Tuning a nanobody against an HCP-like protein

A phenylalanine stands out on the helical face of the target, an HCP-like protein from Glomeraceae, with the aromatic rings of the starting nanobody's CDR2 loop gathered around it. Every structure here is computed, and every effect rests on an assessment of the modelled interface, not on a measurement.

Target sequence: MASYSENISYYSSLIGYFYQHGIGCEIDGNKALEIFSDYAENGDNVSQYHLGNCYHNGGFNIKQDYNMAIEWYLKSSEGGNIKAMYKLGYCCDHGCGVTKDEKKAFELYLKSAEGGYKHAIKNVGVRYFNGQGTLKDENKAFEWHLRAAKKGHSTSQYFVANHYFYLDEEIAFYWVRKAAINGNIDAQFELAEYYLNNSINKDEKKAFKWYLRLANNYEYRAIYSVAKCYRDGIGIDKNLELSAIWFKKYIGEKDSFALNDFLNCSGYYSL

Starting nanobody: QVQLVESGGGLVQPGRSLRLSCAASGYISDSALWAWYRQAPGKQRELVASIFMYGYTNYADSVKGRFTISRDNGKNTVYLQMNSLKPEDTAVYYCNVPFGDYWGQGTQVTVSS

Predicted structure:
């Protein structure tokens, strides 16, 4: 009891989060709410952020209440919580509990971004580009995307790669590879296509490895690509049995005509 | 493999407009980089315009303010709206998706008085 109580005082918001999401326990929204409420009233800014989310989203035994969400986000933000700053920006942007105000939304997103919140950094970049709540400024938009890319945001890494493509291809490939490693699906697929089609840097084995990684994560486009690689011997030894297995995953296993047509494109069954 | 097909080229008088289209036969990401290049007789191929995620665009100085690149992800197509055409815009125009190394076959644009 005493050692349990001591740990709760420092990590109460984490325990509430575990109950909210069923981490190491069954989901218990009432228990999560009780924990968040107790520590939020005692000044814990992370619990205040989570309590704000409870009111913002509603659910379990909580009725959605944007006014209460705003109140708790404000307290959390005053305590330095950069995610709460982002949520306040969201509320201003969509008119949740406040009058819609794009300028105020941008100011709050910018504060969150200056605090290092990756999603806010990307959001600020997009808003500078489009002039949403700020004057349009493409140079600042790029600078914020580059900052997010350096912090590991894979979508911004992909954005930076595309920016550099016509300026410095070496830098562009550095960033597209980082985006792919960090899980950007578009970067992974485009890198595979590049290795397959590029006349100078063609590498069918690397293309196949990326397609297979994508297909194992159930990316529909890559499932077809893997089936084709096995059918045609691209980056892997030709194997019509494996090709058929992968193609059946692509079409949903019930269309034997489509399967036979696909396999016959190689000329194998075209007699 | 993705195939790109340009259309909309032709012969026009100076000061008139054309709209080029480039349709892809396979999937192209909503975030993908698309580009238009052009090559005039006896000259090197040059970048005209590019578009990628969030609607971010770049233009060659010679076409800025006159040309507009746009895309329709639902149709898997990119467009080049070419206004206030000049004789020096005469070229074969190619569309390109760089990170797949996909190129179209080109469409001729001729601007003559």
């Amino acid at each position: 009891m005493a050692s349990y109580s001591e740990n709760i005082s420092y990590y109460s918001s984490l325990i509430g989060y575990f109950y909210q999401h069923g981490i190491g326990c069954e989901i218990d929204g009432n228990k999560a709410l009780e924990i968040f409420s107790d520590y939020a009233e005692n000044g814990d800014n992370v619990s205040q952020y989570h309590l704000g989310n409870c009111y913002h989203n509603g659910g379990f035994n909580i009725k959605q209440d944007y006014n209460m969400a705003i109140e708790w986000y404000l307290k959390s933000s005053e305590g330095g919580n950069i995610k709460a700053m982002y949520k306040l920006g969201y509320c201003c942007d969509h008119g949740c509990g406040v009058t819609k105000d794009e300028k105020k939304a941008f100011e709050l997103y910018l504060k969150s971004a200056e605090g290092g919140y990756k999603h806010a950094i990307k959001n600020v970049g997009v808003r500078y580009f489009n002039g949403q709540g700020t004057l349009k400024d493409e140079n600042k938009a790029f600078e914020w995307h580059l900052r997010a890319a350096k912090k590991g945001h894979s979508t911004s890494q992909y954005f930076v790669a595309n920016h550099y493509f016509y300026l410095d291809e070496e830098i562009a490939f550095y960033w597209v590879r980082k985006a792919a490693i960090n899980g950007n699906i578009d970067a992974q697929f485009e890198l595979a296509e590049y290795y397959l089609n590029n006349s100078i840097n063609k590498d069918e084995k690397k293309a196949f490895k990326w397609y297979l990684r994508l297909a194992n994560n159930y990316e529909y486009r890559a499932i077809y690509s893997v089936a084709k690689c096995y059918r045609d011997g691209i980056g892997i030894d030709k194997n019509l049995e494996l090709s058929a297995i992968w193609f059946k995953k692509y079409i949903g296993e019930k269309d034997s005509f489509a399967l036979n047509d696909f396999l016959n494109c190689s000329g194998y069954y075209s007699l | 493999q993705v195939q790109l097909v340009e259309s909309g080229g032709g012969l026009v008088q100076p000061g008139r407009s054309l709209r080029l289209s480039c349709a892809a036969s396979g999937y192209i990401s909503d975030s993908a980089l698309w580009a238009w290049y052009r090559q005039a007789p006896g000259k090197q191929r040059e970048l005209v315009a590019s578009i990628f995620m969030y609607g971010y665009t770049n233009y060659a100085d010679s076409v800025k303010g006159r040309f507009t690149i746009s895309r329709d992800n639902g149709k898997n197509t990119v467009y080049l709206q070419m206004n206030s055409l000049k004789p020096e815009d005469t070229a074969v125009y190619y569309c390109n998706v760089p990170f797949g190394d996909y190129w179209g076959q080109g469409t001729q644009v001729t601007v003559s008085s």

Numbering runs sequentially along each chain, without an antibody scheme. All mutations are in the binder, and each round starts from the running best.

Round 1. Does p.Phe52Val improve complementarity with the target? Prediction: no, modelled binding worsens greatly. In CDR2, Phe52 lies against target Phe159, Asn162 and His163. Valine is probably too short to reach them, and the variant has no reliable placement.

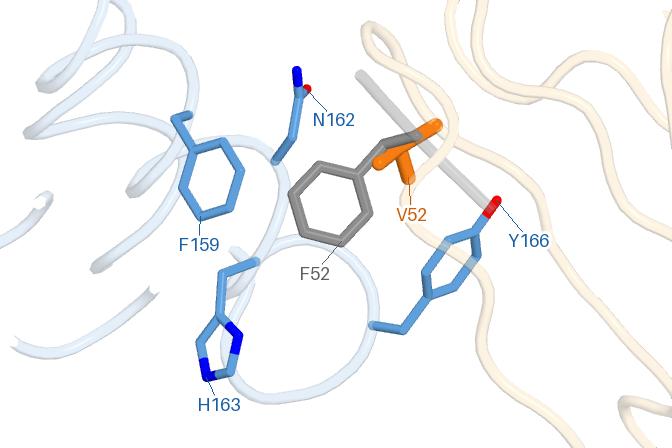
The p.Phe52Val site with target Phe159, Asn162 and His163; close-ups show the old side chain in gray, the new in orange and target residues in blue. The close-ups each come from a single predicted structure, whose polar contacts are dashed; a bond that most other predictions lack is treated as absent in the text.

Round 2. Would you keep p.Tyr27Asp or drop it? Prediction: drop it; expected binding suffers. Tyr27 in CDR1 rests on target Arg221. Aspartate could in principle pair with arginine, but no dependable complex emerges, suggesting that the broad ring serves better than a short acid.

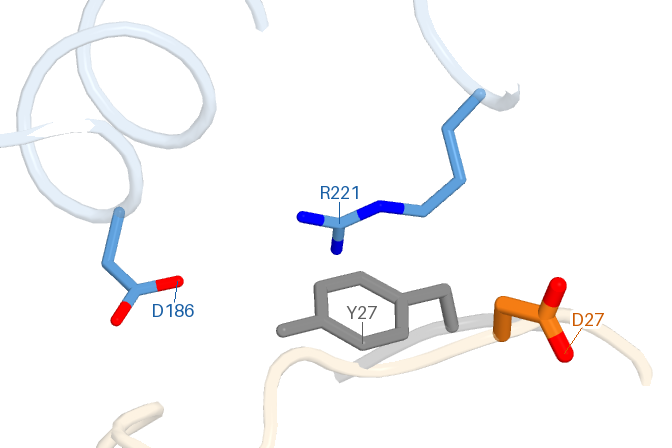
The p.Tyr27Asp site with target Asp186 and Arg221.

Round 3. Does p.Tyr54His strengthen or weaken the complex? Prediction: it greatly weakens the modelled complex. Tyr54 in CDR2 nestles against target Val126, His145 and Phe159. The smaller, more polar histidine may cover this patch poorly, though its own contacts are uncertain.

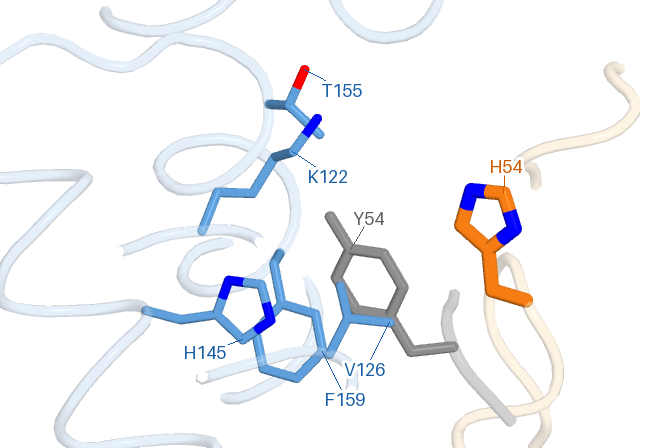
The p.Tyr54His site with target Val126, His145 and Phe159.

Round 4. Do p.Gly55Asp and p.Phe99Gly together disrupt association with the target? Prediction: yes, computed association is severely disrupted. Gly55 in CDR2 only grazes target Phe129, while Phe99 in CDR3 sits among target Ala161, Asn162, Phe165, Phe173, Val176 and Glu190. Emptying that largely hydrophobic pocket is a plausible cause, but this round cannot separate the mutations.

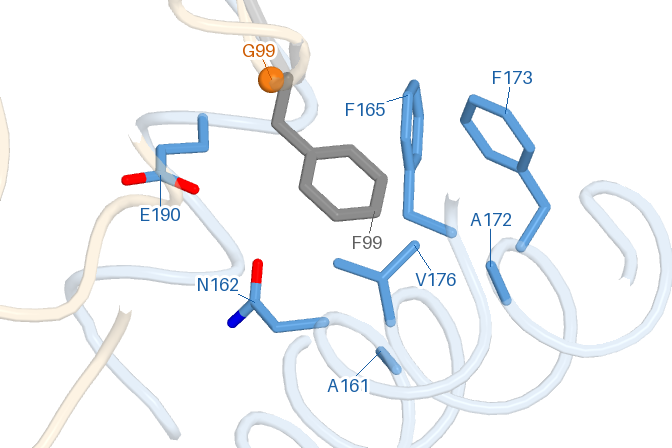
The p.Phe99Gly mutation overlaid on the earlier pose, with target Phe165, Phe173 and Val176.

Round 5. Does p.Tyr54Glu improve the fit at the interface? Prediction: no, modelled binding worsens. A flexible acid replaces the ring that meets target Val126, His145 and Phe159. The variant's position is unsettled, but charge probably suits this partly nonpolar surface poorly.

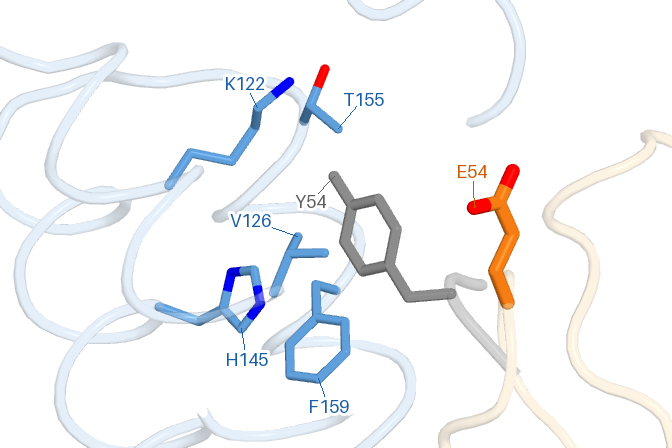
The p.Tyr54Glu variant overlaid on the earlier pose, with target Val126, His145 and Phe159.

Round 6. Would you keep or drop p.Ser50Asp? Prediction: drop it; expected binding suffers badly. Ser50 in CDR2 touches target Tyr166, as do binder Leu33, Tyr37 and Leu47. No clear arrangement emerges with aspartate, perhaps because burying a charge in this cluster is costly.

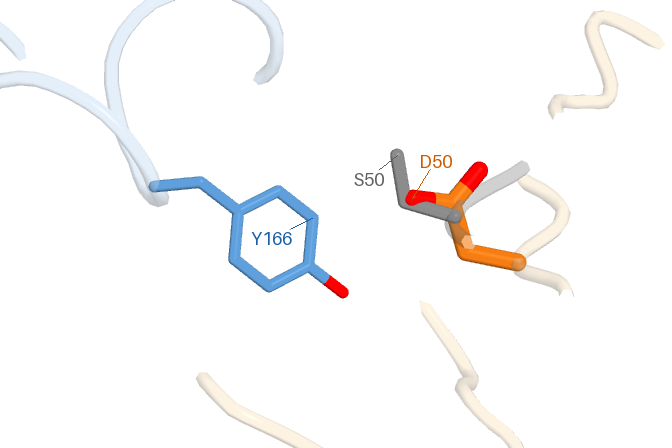
The p.Ser50Asp site with target Tyr166.

Round 7. Does p.Asp101Thr strengthen or weaken the complex? Prediction: it strengthens the modelled complex and joins the running best. In CDR3, Asp101 touches target Asn198, whereas threonine settles against target Glu193. Removing a negative charge near that glutamate may ease repulsion. The gain comes although binder Gly100 loses its backbone hydrogen bond to target Asn197, and binder Pro98 and Phe99 part from target Phe165 and Asn162, respectively.

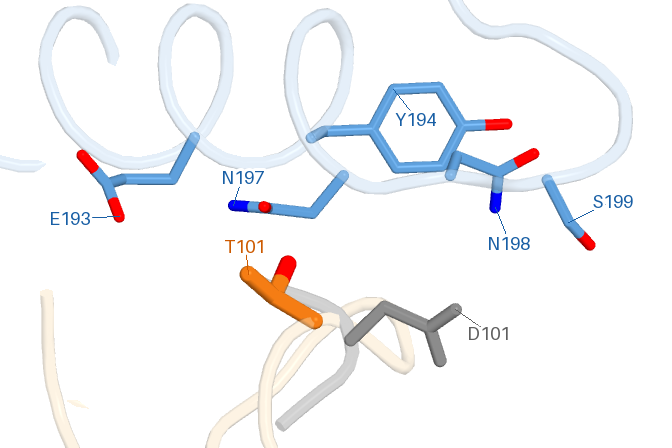
The p.Asp101Thr site with target Glu193, Asn197 and Asn198.

Round 8. Does p.Gly55Ile disrupt association? Prediction: yes, computed association is severely disrupted. Gly55 scarcely meets target Phe129, so lost contact explains little. A branched side chain may crowd the interface or strain the CDR2 turn.

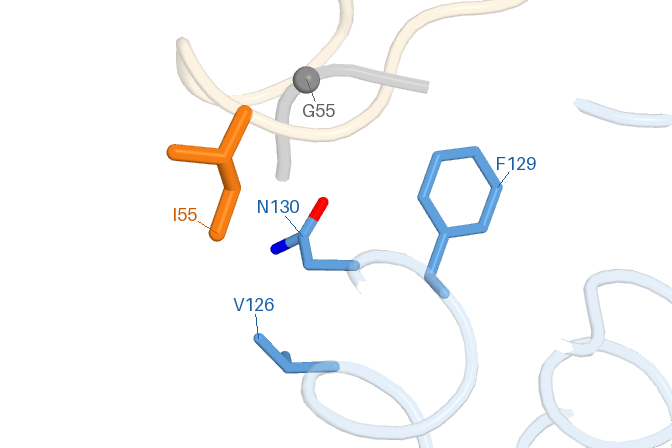
The p.Gly55Ile site with target Val126, Phe129 and Asn130.

Round 9. Do p.Leu33Asn and p.Phe99Arg improve complementarity? Prediction: no, modelled binding worsens greatly. Leu33 in CDR1 and Phe99 both lean on target Phe165, and Phe99 also reaches target Phe173, Val176 and Glu190. Polar replacements probably suit this mostly greasy surface badly, though neither can be blamed individually.

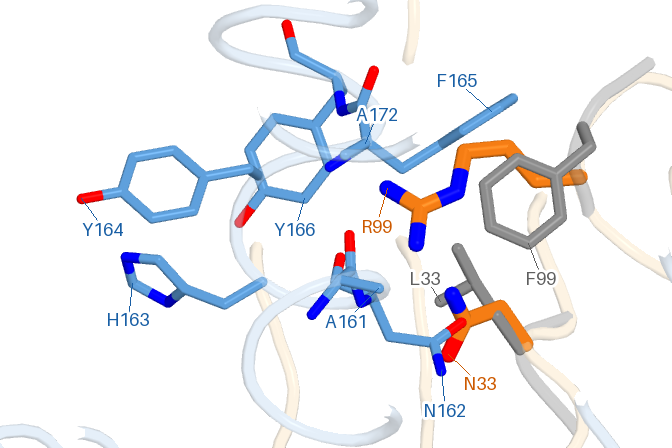
The p.Leu33Asn and p.Phe99Arg variant overlaid on the earlier pose, with target Asn162, Phe165 and Tyr166.

Round 10. Would you keep p.Ser29Ala or drop it? Prediction: drop it; expected binding falls sharply. Ser29 in CDR1 hydrogen-bonds to target Asp186. Alanine lacks the hydroxyl, and the binder can no longer be placed reliably, suggesting that this bond anchors the loop.

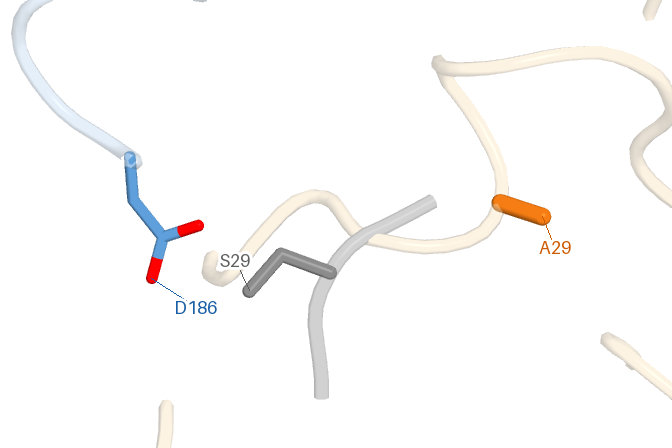
The p.Ser29Ala variant overlaid on the earlier pose, with target Asp186.

Round 11. Does p.Tyr54Ile strengthen or weaken the complex? Prediction: it greatly weakens the modelled complex. Isoleucine is hydrophobic but lacks the flat face that tyrosine offers target Val126, His145 and Phe159. Shape and reach therefore seem to matter here.

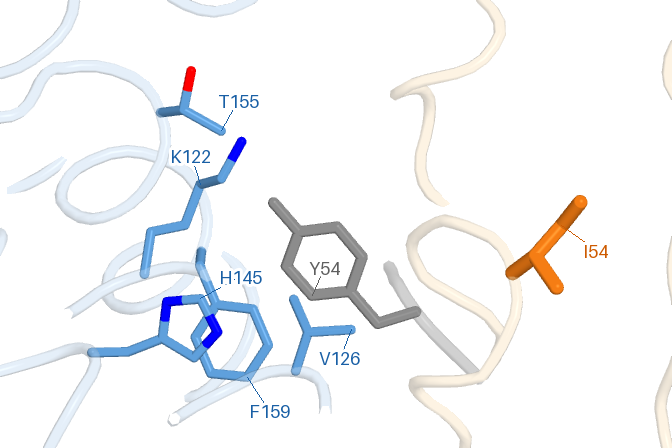
The p.Tyr54Ile site with target Val126, His145 and Phe159.

Round 12. Does p.Thr57Leu disrupt association? Prediction: yes, computed association is impaired. At this CDR2 position, threonine and leucine alike only brush target Phe129, so the contacts do not explain the loss.

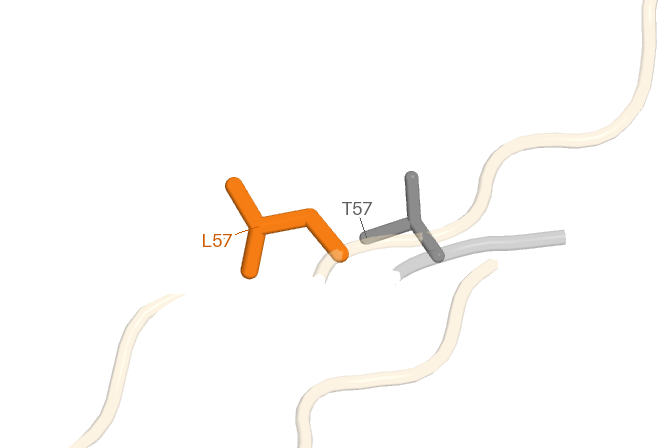
The p.Thr57Leu site, with no target residue near enough to draw.

Round 13. Does p.Phe99Gly alone improve the fit? Prediction: no, modelled binding worsens greatly. Glycine removes the ring lodged against target Phe165, Phe173, Val176 and Glu190, probably leaving a cavity and a looser loop. This mutation is thus damaging even without its partner from round 4.

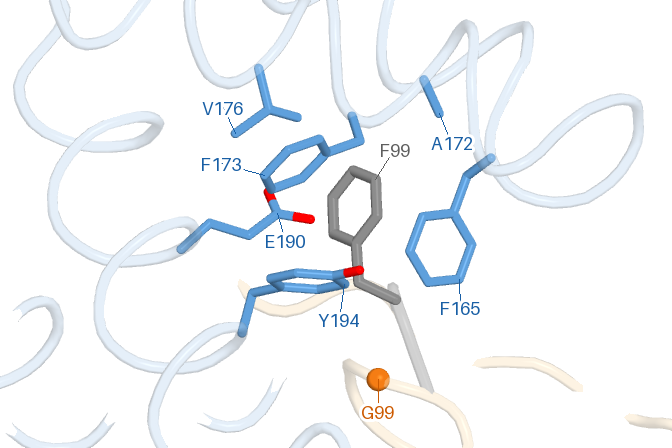
The p.Phe99Gly site with target Phe165, Phe173, Val176 and Glu190.

Round 14. Would you keep or drop p.Tyr56Val? Prediction: drop it; expected binding suffers badly. Tyr56 in CDR2 hydrogen-bonds to the backbone of target Gly125 and presses against target Phe129, Ala141 and Phe159. Valine's side chain cannot make that bond and is probably too small to span the patch.

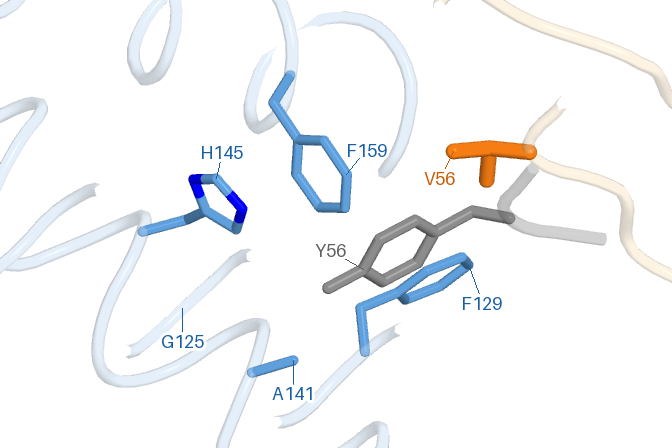
The p.Tyr56Val site with target Gly125, Phe129, Ala141 and Phe159.

Round 15. Do p.Ala35Gly and p.Pro98Gly strengthen or weaken the complex? Prediction: they strengthen the modelled complex, and both join the running best. Ala35 in CDR1 has no consistent target contact, while Gly35 skims target Tyr166. Pro98 in CDR3 rests on target Glu190, while Gly98 only brushes it and Phe165. Elsewhere, binder Phe99 regains target Ala161 and Asn162, and binder Gln1 meets target Tyr224. Extra room or flexibility may help Phe99 settle, but neither mutation can take sole credit.

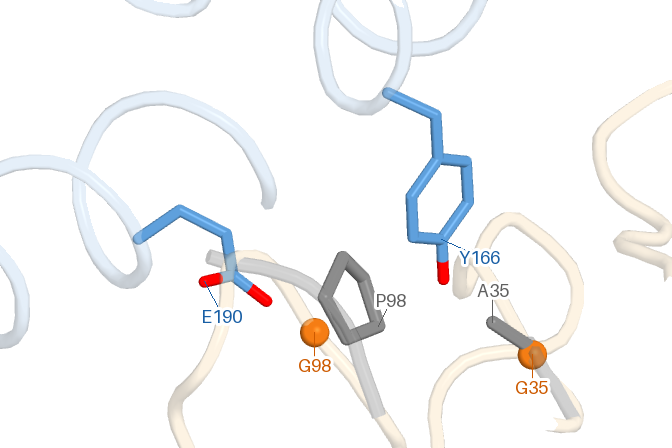
The p.Ala35Gly and p.Pro98Gly sites, with the old binder overlaid on the new pose beside target Tyr166 and Glu190.

Round 16. Does p.Phe52Gln disrupt association? Prediction: no, computed association is promoted, and the mutation joins the running best. Glutamine gives up target His163 but keeps Phe159 and Asn162, adding a hydrogen bond to the Phe159 backbone. Binder Ser31 gains a backbone hydrogen bond with target Asn162, which binder Leu33 now also touches. Binder Phe99 reaches target Ala172, while binder Tyr56 loses its packing against target His145. Unlike valine, glutamine appears to combine sufficient reach with a useful polar tip.

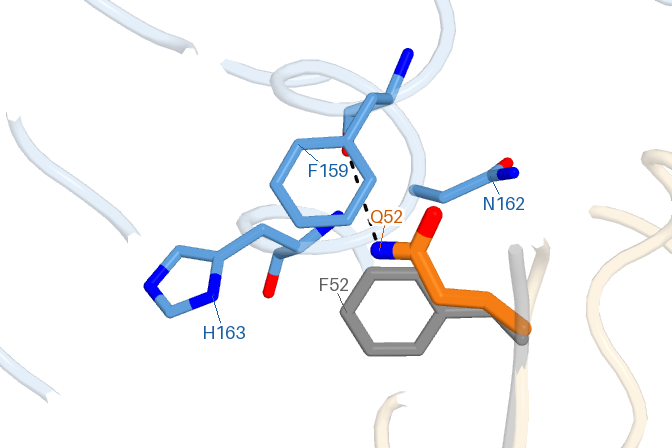
The p.Phe52Gln site with target Phe159, Asn162 and His163.

Round 17. Does p.Tyr54Gln improve complementarity? Prediction: no, modelled binding worsens. Tyr54 fits against target Lys122, Val126, His145 and Phe159. Glutamine loses Phe159 and makes only glancing contact with Lys122, Val126, Phe129 and His145, which again suggests that this patch prefers a large ring.

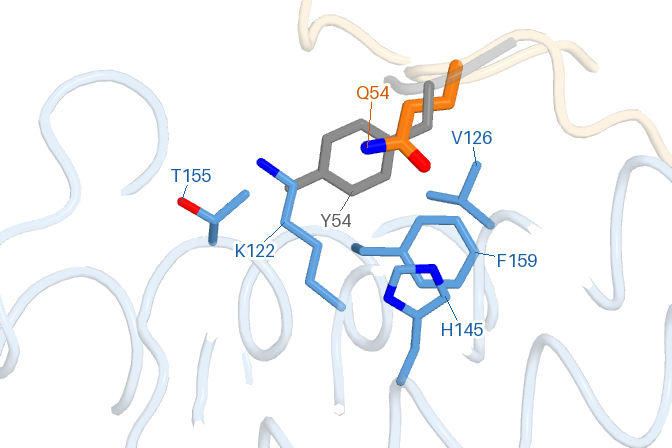
The p.Tyr54Gln site with target Lys122, Val126, His145 and Phe159.

The overall best is the design from round 16, carrying p.Ala35Gly, p.Phe52Gln, p.Pro98Gly and p.Asp101Thr. Its interface is confidently modelled and predicted to be far better than the starting one.

Final nanobody: QVQLVESGGGLVQPGRSLRLSCAASGYISDSALWGWYRQAPGKQRELVASIQMYGYTNYADSVKGRFTISRDNGKNTVYLQMNSLKPEDTAVYYCNVGFGTYWGQGTQVTVSS

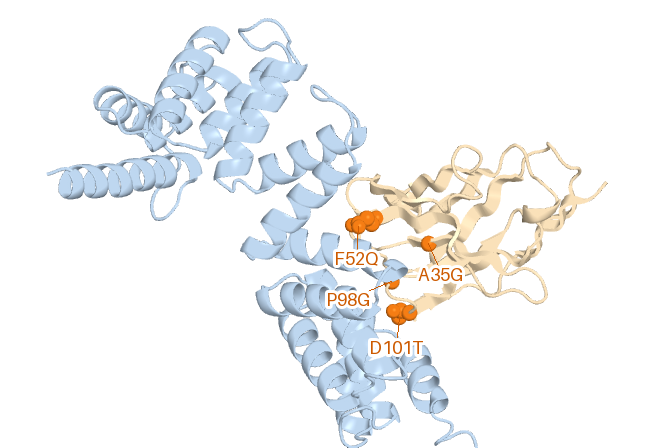
The whole final complex, with the target pale blue, the binder pale orange and side chains that differ from the start as orange spheres.

Against this target, the predictions favor large aromatic side chains at binder positions 54, 56 and 99. Tyr54 and Tyr56 cover the surface around target Phe159 and His145, and Phe99 fills the pocket by target Phe165 and Val176. In CDR1, they favor Tyr27 against target Arg221 and the Ser29 hydroxyl for target Asp186. Neutral polar residues do well where they find partners: in the final model, binder Gln52 hydrogen-bonds to the backbone of target Phe159, and binder Thr101 to target Glu190. Glycine is favored at binder position 55 and, as a pair, at 35 and 98.

The predictions argue against shrinking the aromatic anchors, or placing a short branched residue at binder position 52 or leucine at 57. They also disfavor acids at binder positions 27, 50, 54 and 101.